# Variants of a nanobody against a Nocardia DUF1508 protein

The target is a DUF1508 domain-containing protein from Nocardia.

Target sequence: MADHTRAKSGGRPYGPIRPEDATGGWELAGCPEEWWLIRNFGELDARIKATTPTTCSWWVGRSDGSLVREASVRSVDDAKAAAEAFVQNPNS

Starting nanobody (VHH), numbered sequentially along the chain: QLQLVESGGGLVQAGGSLRLSCTASGSWYMMGWFRQGPGKEREFVAVITSSSGSTYYVDSVKGRFTISRDNAKNTLYLQMNSLKSEDTAVYYCAAATSYASANQYWGKGTRVTVSS

Predicted structure:
């Protein structure tokens, strides 16, 4: 008998990020209980993570893990746009 | 590096069933399926975690598709029932080896064609 598991009843992932948001070069990370998005831009890495049940923030850092920029936004689309714009013109 | 090999794709009539397989060469934290239909971006289908077996499905496949695993064979399955023409796509197996890693691994894909 094959072992399989359905998603838990009534469970929604924490925050606004869904697997369907892993588009346009953004990759899915996390787990069914809480997702986040990651994207590599060469020397810079970007992440988008939930900050509340309805908001998220974007983070950009270097390959050594050092933070370059972090800011909160209200939507996943806004987070993607902000991170992409920052990477193109980082005025650190 | 983790290698993923999919199999099981083919031609099937609408309403039919198909089971996809993906064998992984090593340990994984989370595995799942994405698909890319003609002229579309790759989209999420389903995932399962190694530790708890937690699953998540895109709404359009809930009740029709079941993700499962065989730990002895390190193989992931996607049972696809009640297939529709909109399920036509190349199906990609994907894996993550850590919760916080940016490294994602992908198979080469297996084609599923659902004829009406």

All structures, and all judgments of whether a mutation strengthens, weakens or preserves binding, are computed rather than measured.

## 1. Y to F at position 29

The variant with Y to F at position 29, in the binder's CDR1 loop, is predicted to bind less well. Y29 hydrogen-bonds to the backbone of target G30, and phenylalanine lacks the hydroxyl for such a bond. This may explain the loss, but the variant cannot be placed reliably on the target. The starting sequence remains the working design.

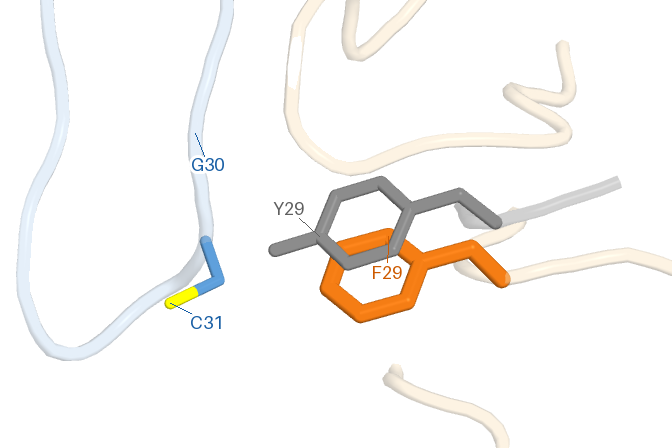
Y to F at position 29 beside target G30 and C31, with the old side chain gray, the new one orange and target residues blue. Each close-up shows one of several predicted models, with close polar atoms joined by dashes; the description keeps to bonds found in a majority of the models.

## 2. Y to R at position 56

Should Y to R at position 56 be adopted, the target is expected to be held far more weakly. Y56, at the end of CDR2, rests against target P13, P19, P32 and W35. An aromatic ring suits these proline and tryptophan surfaces, and a flexible, charged arginine probably does not. No dependable pose emerges, and Y56 stays.

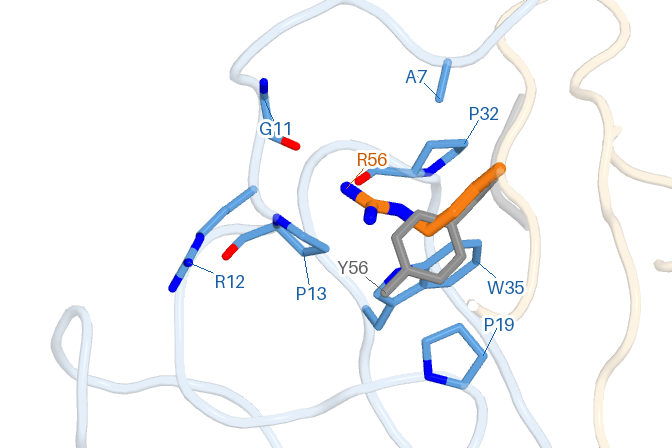
Y to R at position 56, laid onto the earlier pose, with target P13, P19, P32 and W35.

## 3. S to D at position 54, Y to Q at position 56

For S to D at position 54 with Y to Q at position 56, predicted binding is sharply down. S54, in CDR2, touches target P32 and hydrogen-bonds to target E33, which aspartate could repel. Glutamine removes the ring at 56. The pose is uncertain, the two effects cannot be separated, and neither mutation is kept.

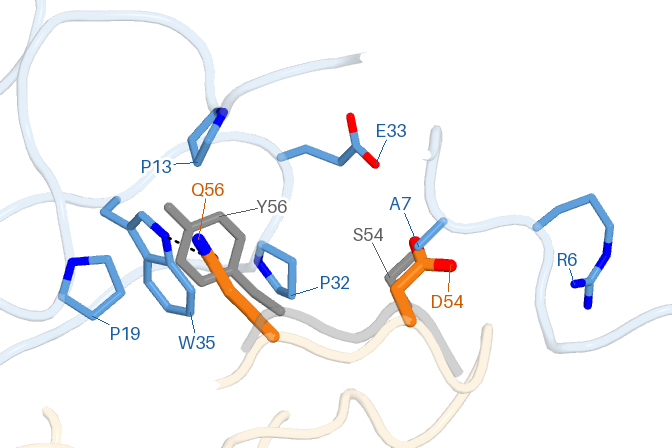
S to D at position 54 and Y to Q at position 56, with target P13, P19, P32, E33 and W35.

## 4. Y to E at position 56, Y to F at position 99

Introducing Y to E at position 56 and Y to F at position 99 greatly lowers predicted affinity. Glutamate brings a charge to the target's proline cluster, while Y99, a CDR3 residue lying against target G30, C31 and W36, loses its hydroxyl. Either could contribute, and no reliable structure is available to distinguish them. Both are dropped.

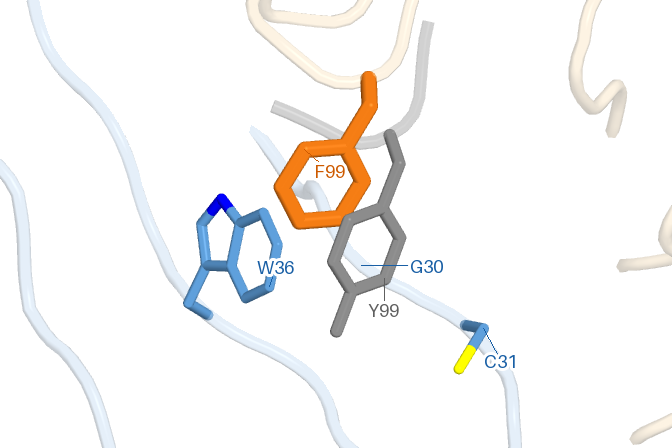
Y to F at position 99, laid onto the earlier pose, with target G30, C31 and W36.

## 5. Y to M at position 56, A to Y at position 102

The variant with Y to M at position 56 and A to Y at position 102 is predicted to bind much less well. Methionine is hydrophobic but lacks a flat ring, and tyrosine may be too large where A102 of CDR3 meets target I38. Both explanations are tentative because the binder finds no convincing placement. The working design is unchanged.

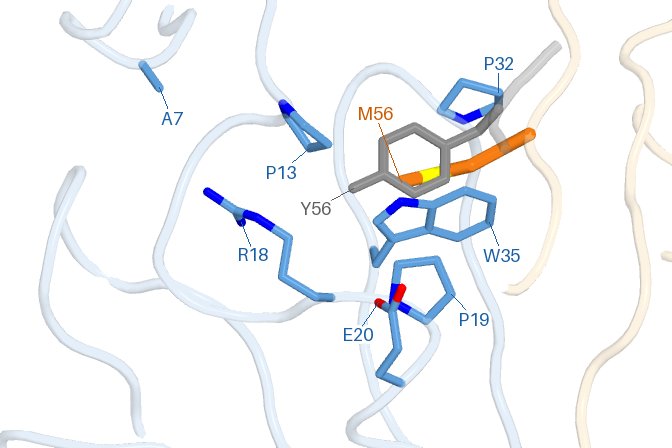
Y to M at position 56, with target P13, P19, P32 and W35.

## 6. Y to P at position 56

With Y to P at position 56, a far weaker hold on the target is expected. Proline probably cannot span the target's three prolines and W35 as tyrosine does, and it may distort the binder's backbone. The pose is unresolved, and the mutation is set aside.

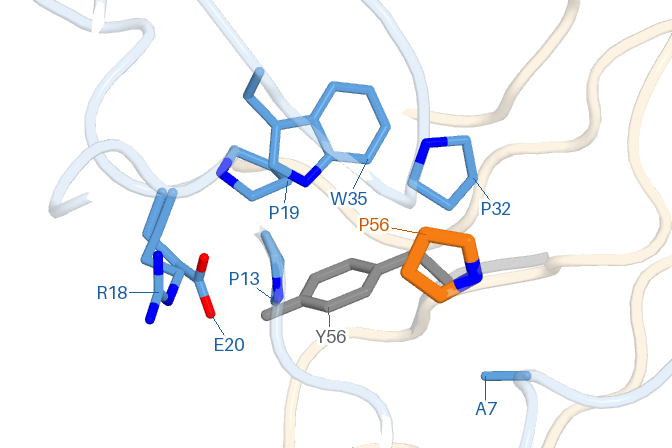
Y to P at position 56, laid onto the earlier pose, with target P13, P19, P32 and W35.

## 7. Y to F at position 99

For Y to F at position 99 alone, the prediction is a steep fall in binding. Phenylalanine retains the ring that lies against target G30, C31 and W36, and Y99 shows no hydrogen bond to the target, so the contacts do not explain the loss. The variant has no trustworthy pose, and Y99 stays.

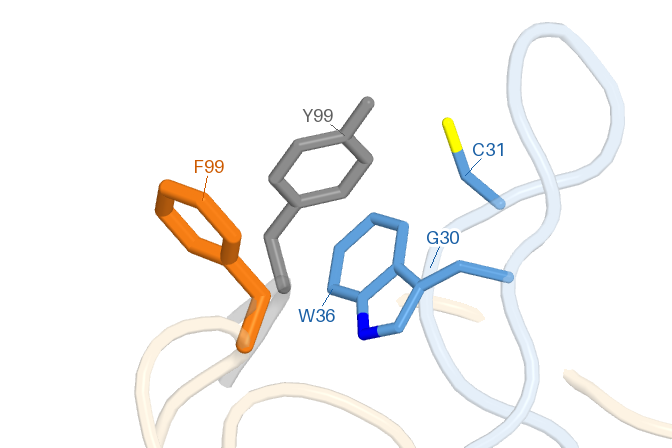
Y to F at position 99, with target G30, C31 and W36.

## 8. Y to R at position 99

Introducing Y to R at position 99 keeps predicted affinity about the same. The binder adopts a different pose, in which R99 only grazes target E34 and the tyrosine's packing is gone. The new arrangement may compensate for that loss, but it is not carried forward.

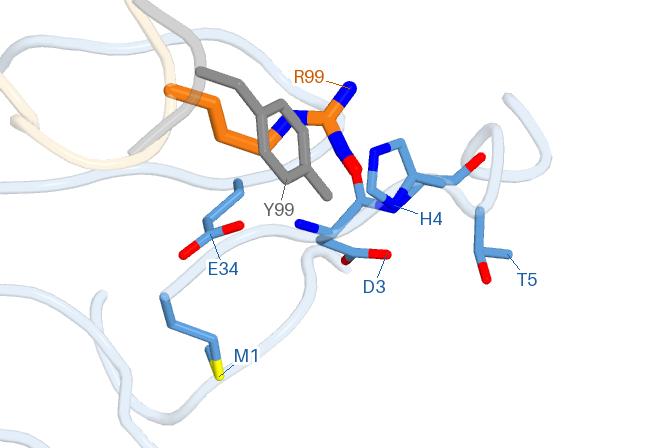
Y to R at position 99, with the old binder laid onto the new pose near target M1, H4 and E34.

## 9. Y to F at position 29, N to M at position 103

The variant with Y to F at position 29 and N to M at position 103 is predicted to bind better. F29 trades the hydrogen bond to target G30 for packing against target C31. In CDR3, N103 has no steady contact, whereas M103 lies against L28 on a target strand and forms a backbone-to-backbone hydrogen bond with it. Elsewhere, binder S54 loses its bond to target E33, and binder Y56 leaves target P32.

Because F29 alone is unfavorable, the gain probably comes from methionine, whose nonpolar side chain suits leucine. This variant becomes the working design.

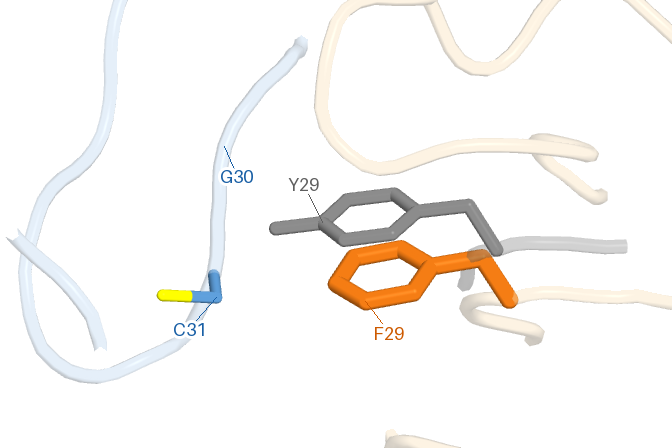
Y to F at position 29, with target G30 and C31.

## 10. A to E at position 100

Should A to E at position 100 be adopted, the target is expected to be held more tightly. This CDR3 position is peripheral: alanine brushes target W36 and I38, and glutamate only I38. The benefit may be indirect, since binder F34 gains contact with target L28, S54 regains its bond to target E33, and Y56 returns to target P32, although F29 leaves target C31. E100 joins the working design.

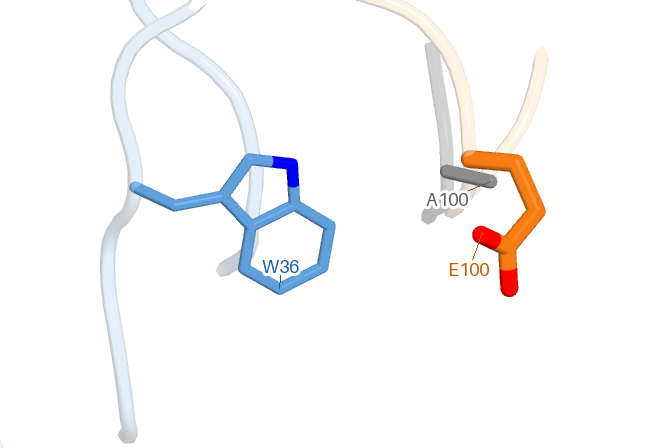
A to E at position 100, with target W36.

## 11. S to L at position 54, Y to I at position 56

For S to L at position 54 with Y to I at position 56, computed binding is far lower. Leucine still meets target P32 but cannot hydrogen-bond to E33, and isoleucine keeps only P32 of the tyrosine's partners. The pose shifts, and binder framework residues E41 and F44 lose their packing against target T23 and L28, respectively. Neither mutation is retained.

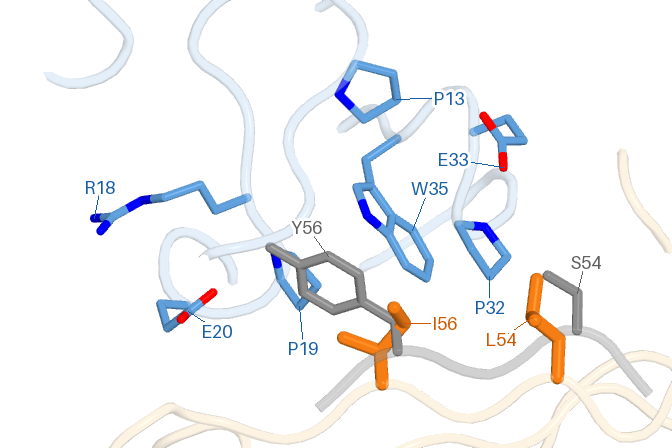
S to L at position 54 and Y to I at position 56, with target P13, P19, P32, E33 and W35.

## 12. T to Y at position 49

Introducing T to Y at position 49, in CDR2, lowers predicted affinity. Threonine contacts only target P32, whereas tyrosine lies against G30, C31, P32 and W35 and hydrogen-bonds to the backbone of the first two. Binder F44 also gains target E20. However, binder F34, S54 and Y56 lose their contacts with target L28, E33 and P13, respectively. The added bulk seems to displace more valuable interactions, and T49 stays.

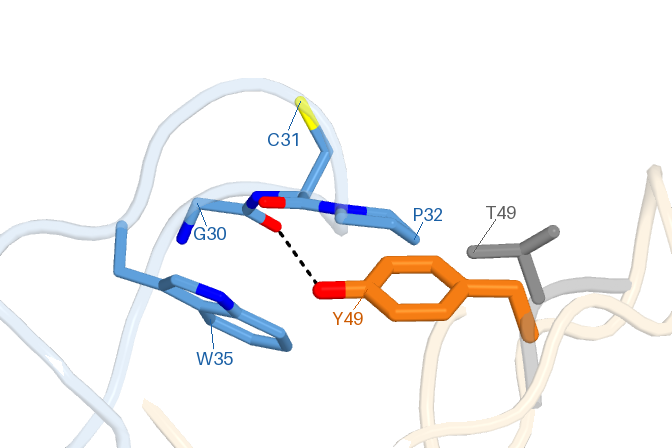
T to Y at position 49, with target G30, C31, P32 and W35.

## 13. E to L at position 100

The variant with E to L at position 100 is predicted to bind about equally well. Glutamate skims target I38, and leucine skims both W36 and I38. Negative charge therefore appears unnecessary here. The working design keeps E100.

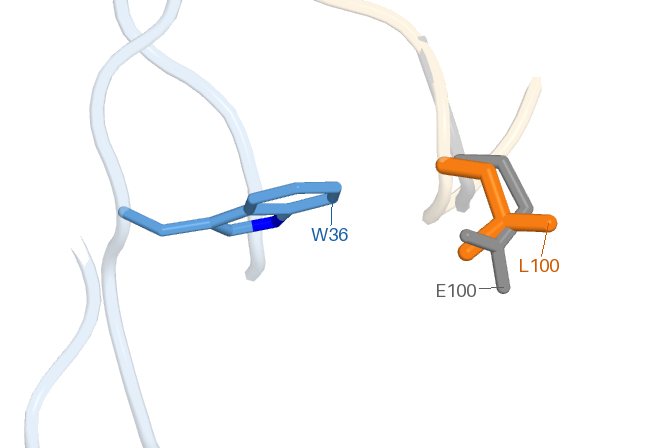
E to L at position 100, with target W36.

## 14. Y to I at position 56, M to V at position 103

With Y to I at position 56 and M to V at position 103, a much weaker hold is expected. Valine preserves methionine's packing and backbone bond with target L28, but isoleucine reaches only target P32. Binder F34 and F44 lose target L28, and Y99 loses target W36, while F29 and F44 gain target C31 and E20, respectively. Position 56 is the likelier cause, though it is not isolated. Both mutations are discarded.

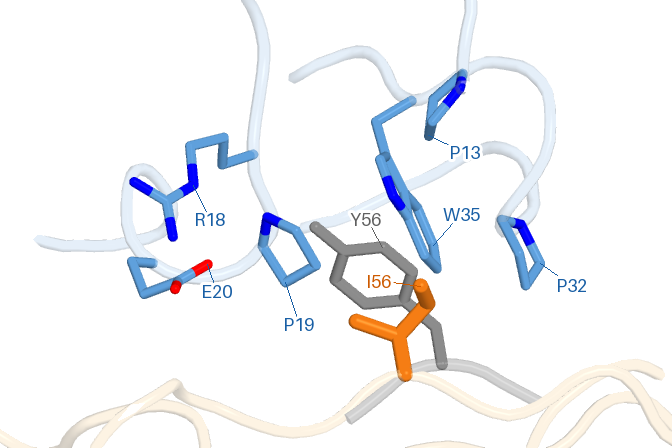
Y to I at position 56, with target P13, P19, P32 and W35.

## 15. S to T at position 54, Y to R at position 99

For S to T at position 54 with Y to R at position 99, predicted binding is roughly flat. Threonine stays against target P32 without the bond to E33. Arginine replaces packing against target C31 and W36 with glancing contact at G30 and W36. The lost interactions appear dispensable in this combination, and the working design is unchanged.

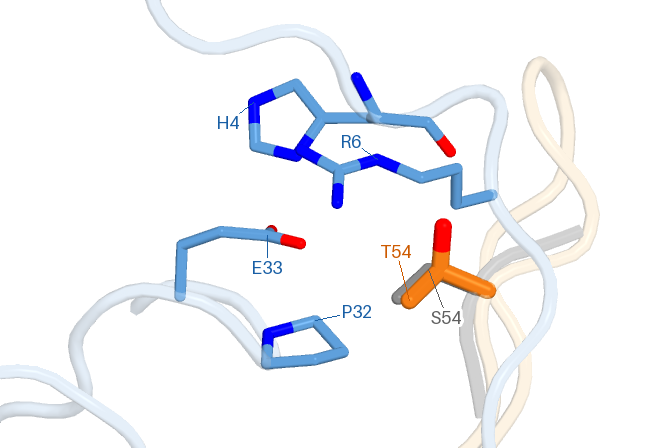
S to T at position 54, with the old binder laid onto the new pose near target P32 and E33.

## 16. Y to E at position 99

Introducing Y to E at position 99 leaves predicted affinity about level. Glutamate gives up the packing against target C31 and W36, and only lightly touches target M1, A2, H4, G30 and W36. An aromatic ring seems inessential here, although Y99 is retained.

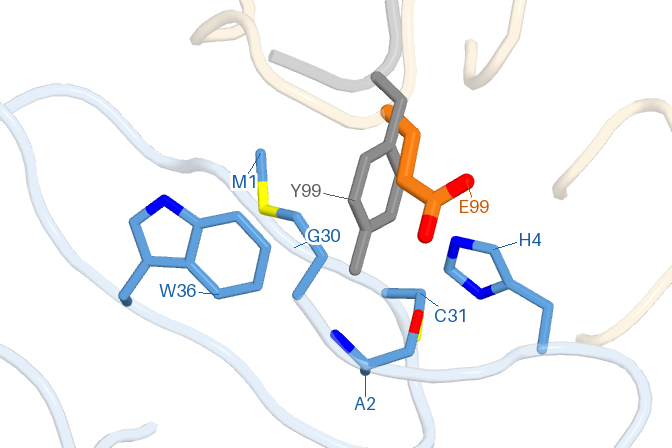
Y to E at position 99, with target M1, A2, H4, G30, C31 and W36.

## 17. Y to I at position 56, S to I at position 101

The variant with Y to I at position 56 and S to I at position 101 is predicted to bind far less well. Position 101, in CDR3, hardly reaches target A29 with either side chain. I56 keeps target P32 but loses P13, P19 and W35. Binder E41 and F44 also lose their packing against target T23 and L28, and S54 its bond to target E33. The missing ring is again the probable, though not isolated, cause. Neither mutation is kept.

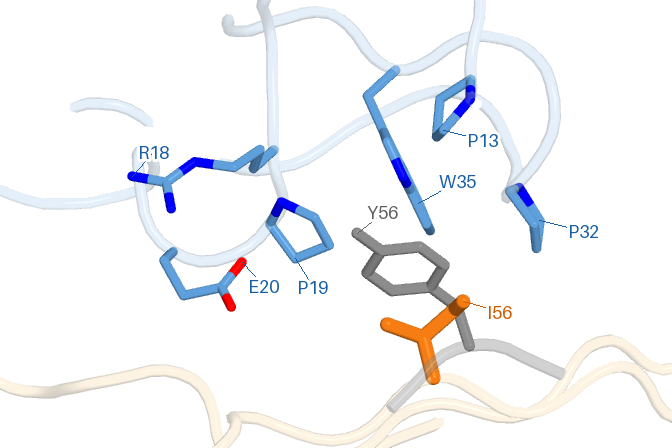
Y to I at position 56, with target P13, P19, P32 and W35.

## The final design and what the target favors

The best design carries Y to F at position 29, A to E at position 100 and N to M at position 103. It is predicted to bind far better than the start, with a confidently modelled interface.

Final sequence: QLQLVESGGGLVQAGGSLRLSCTASGSWFMMGWFRQGPGKEREFVAVITSSSGSTYYVDSVKGRFTISRDNAKNTLYLQMNSLKSEDTAVYYCAAATSYESAMQYWGKGTRVTVSS

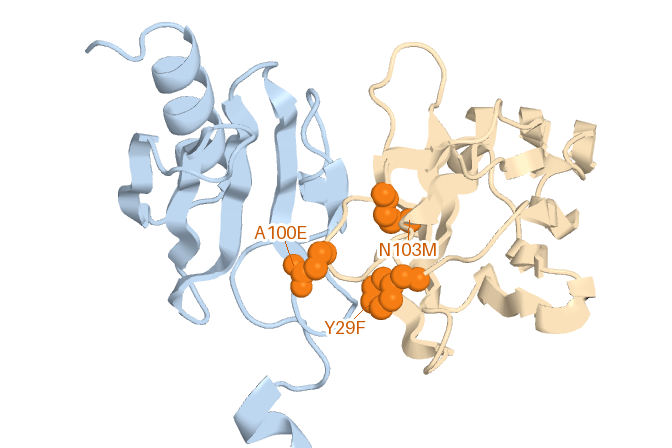
The final complex, with the target pale blue, the binder pale orange and side chains that differ from the start as orange spheres.

The predictions favor tyrosine at binder position 56, where one ring spans target P13, P19, P32 and W35. Every variant that replaces it, alone or in a pair, fares far worse. Nearby, binder M30 and V47 cover target W35, while the small T49 and S54 meet target P32.

They also favor nonpolar side chains around target L28, supplied by binder F34, F44 and M103, with a backbone hydrogen bond from position 103. Binder A102 against target E27 and I38, V58 against target E20, and E41 at target T23 and G24 extend the interface. Position 100 does about equally well with glutamate or leucine, and F29 has no demonstrated benefit of its own. Binder Y99 lies against target C31 and W36, yet arginine and glutamate are tolerated there.

The changes the predictions most clearly disfavor are replacing Y56, placing a bulky tyrosine at position 49 despite its extra contacts, and, for reasons the contacts leave unexplained, putting phenylalanine at position 99.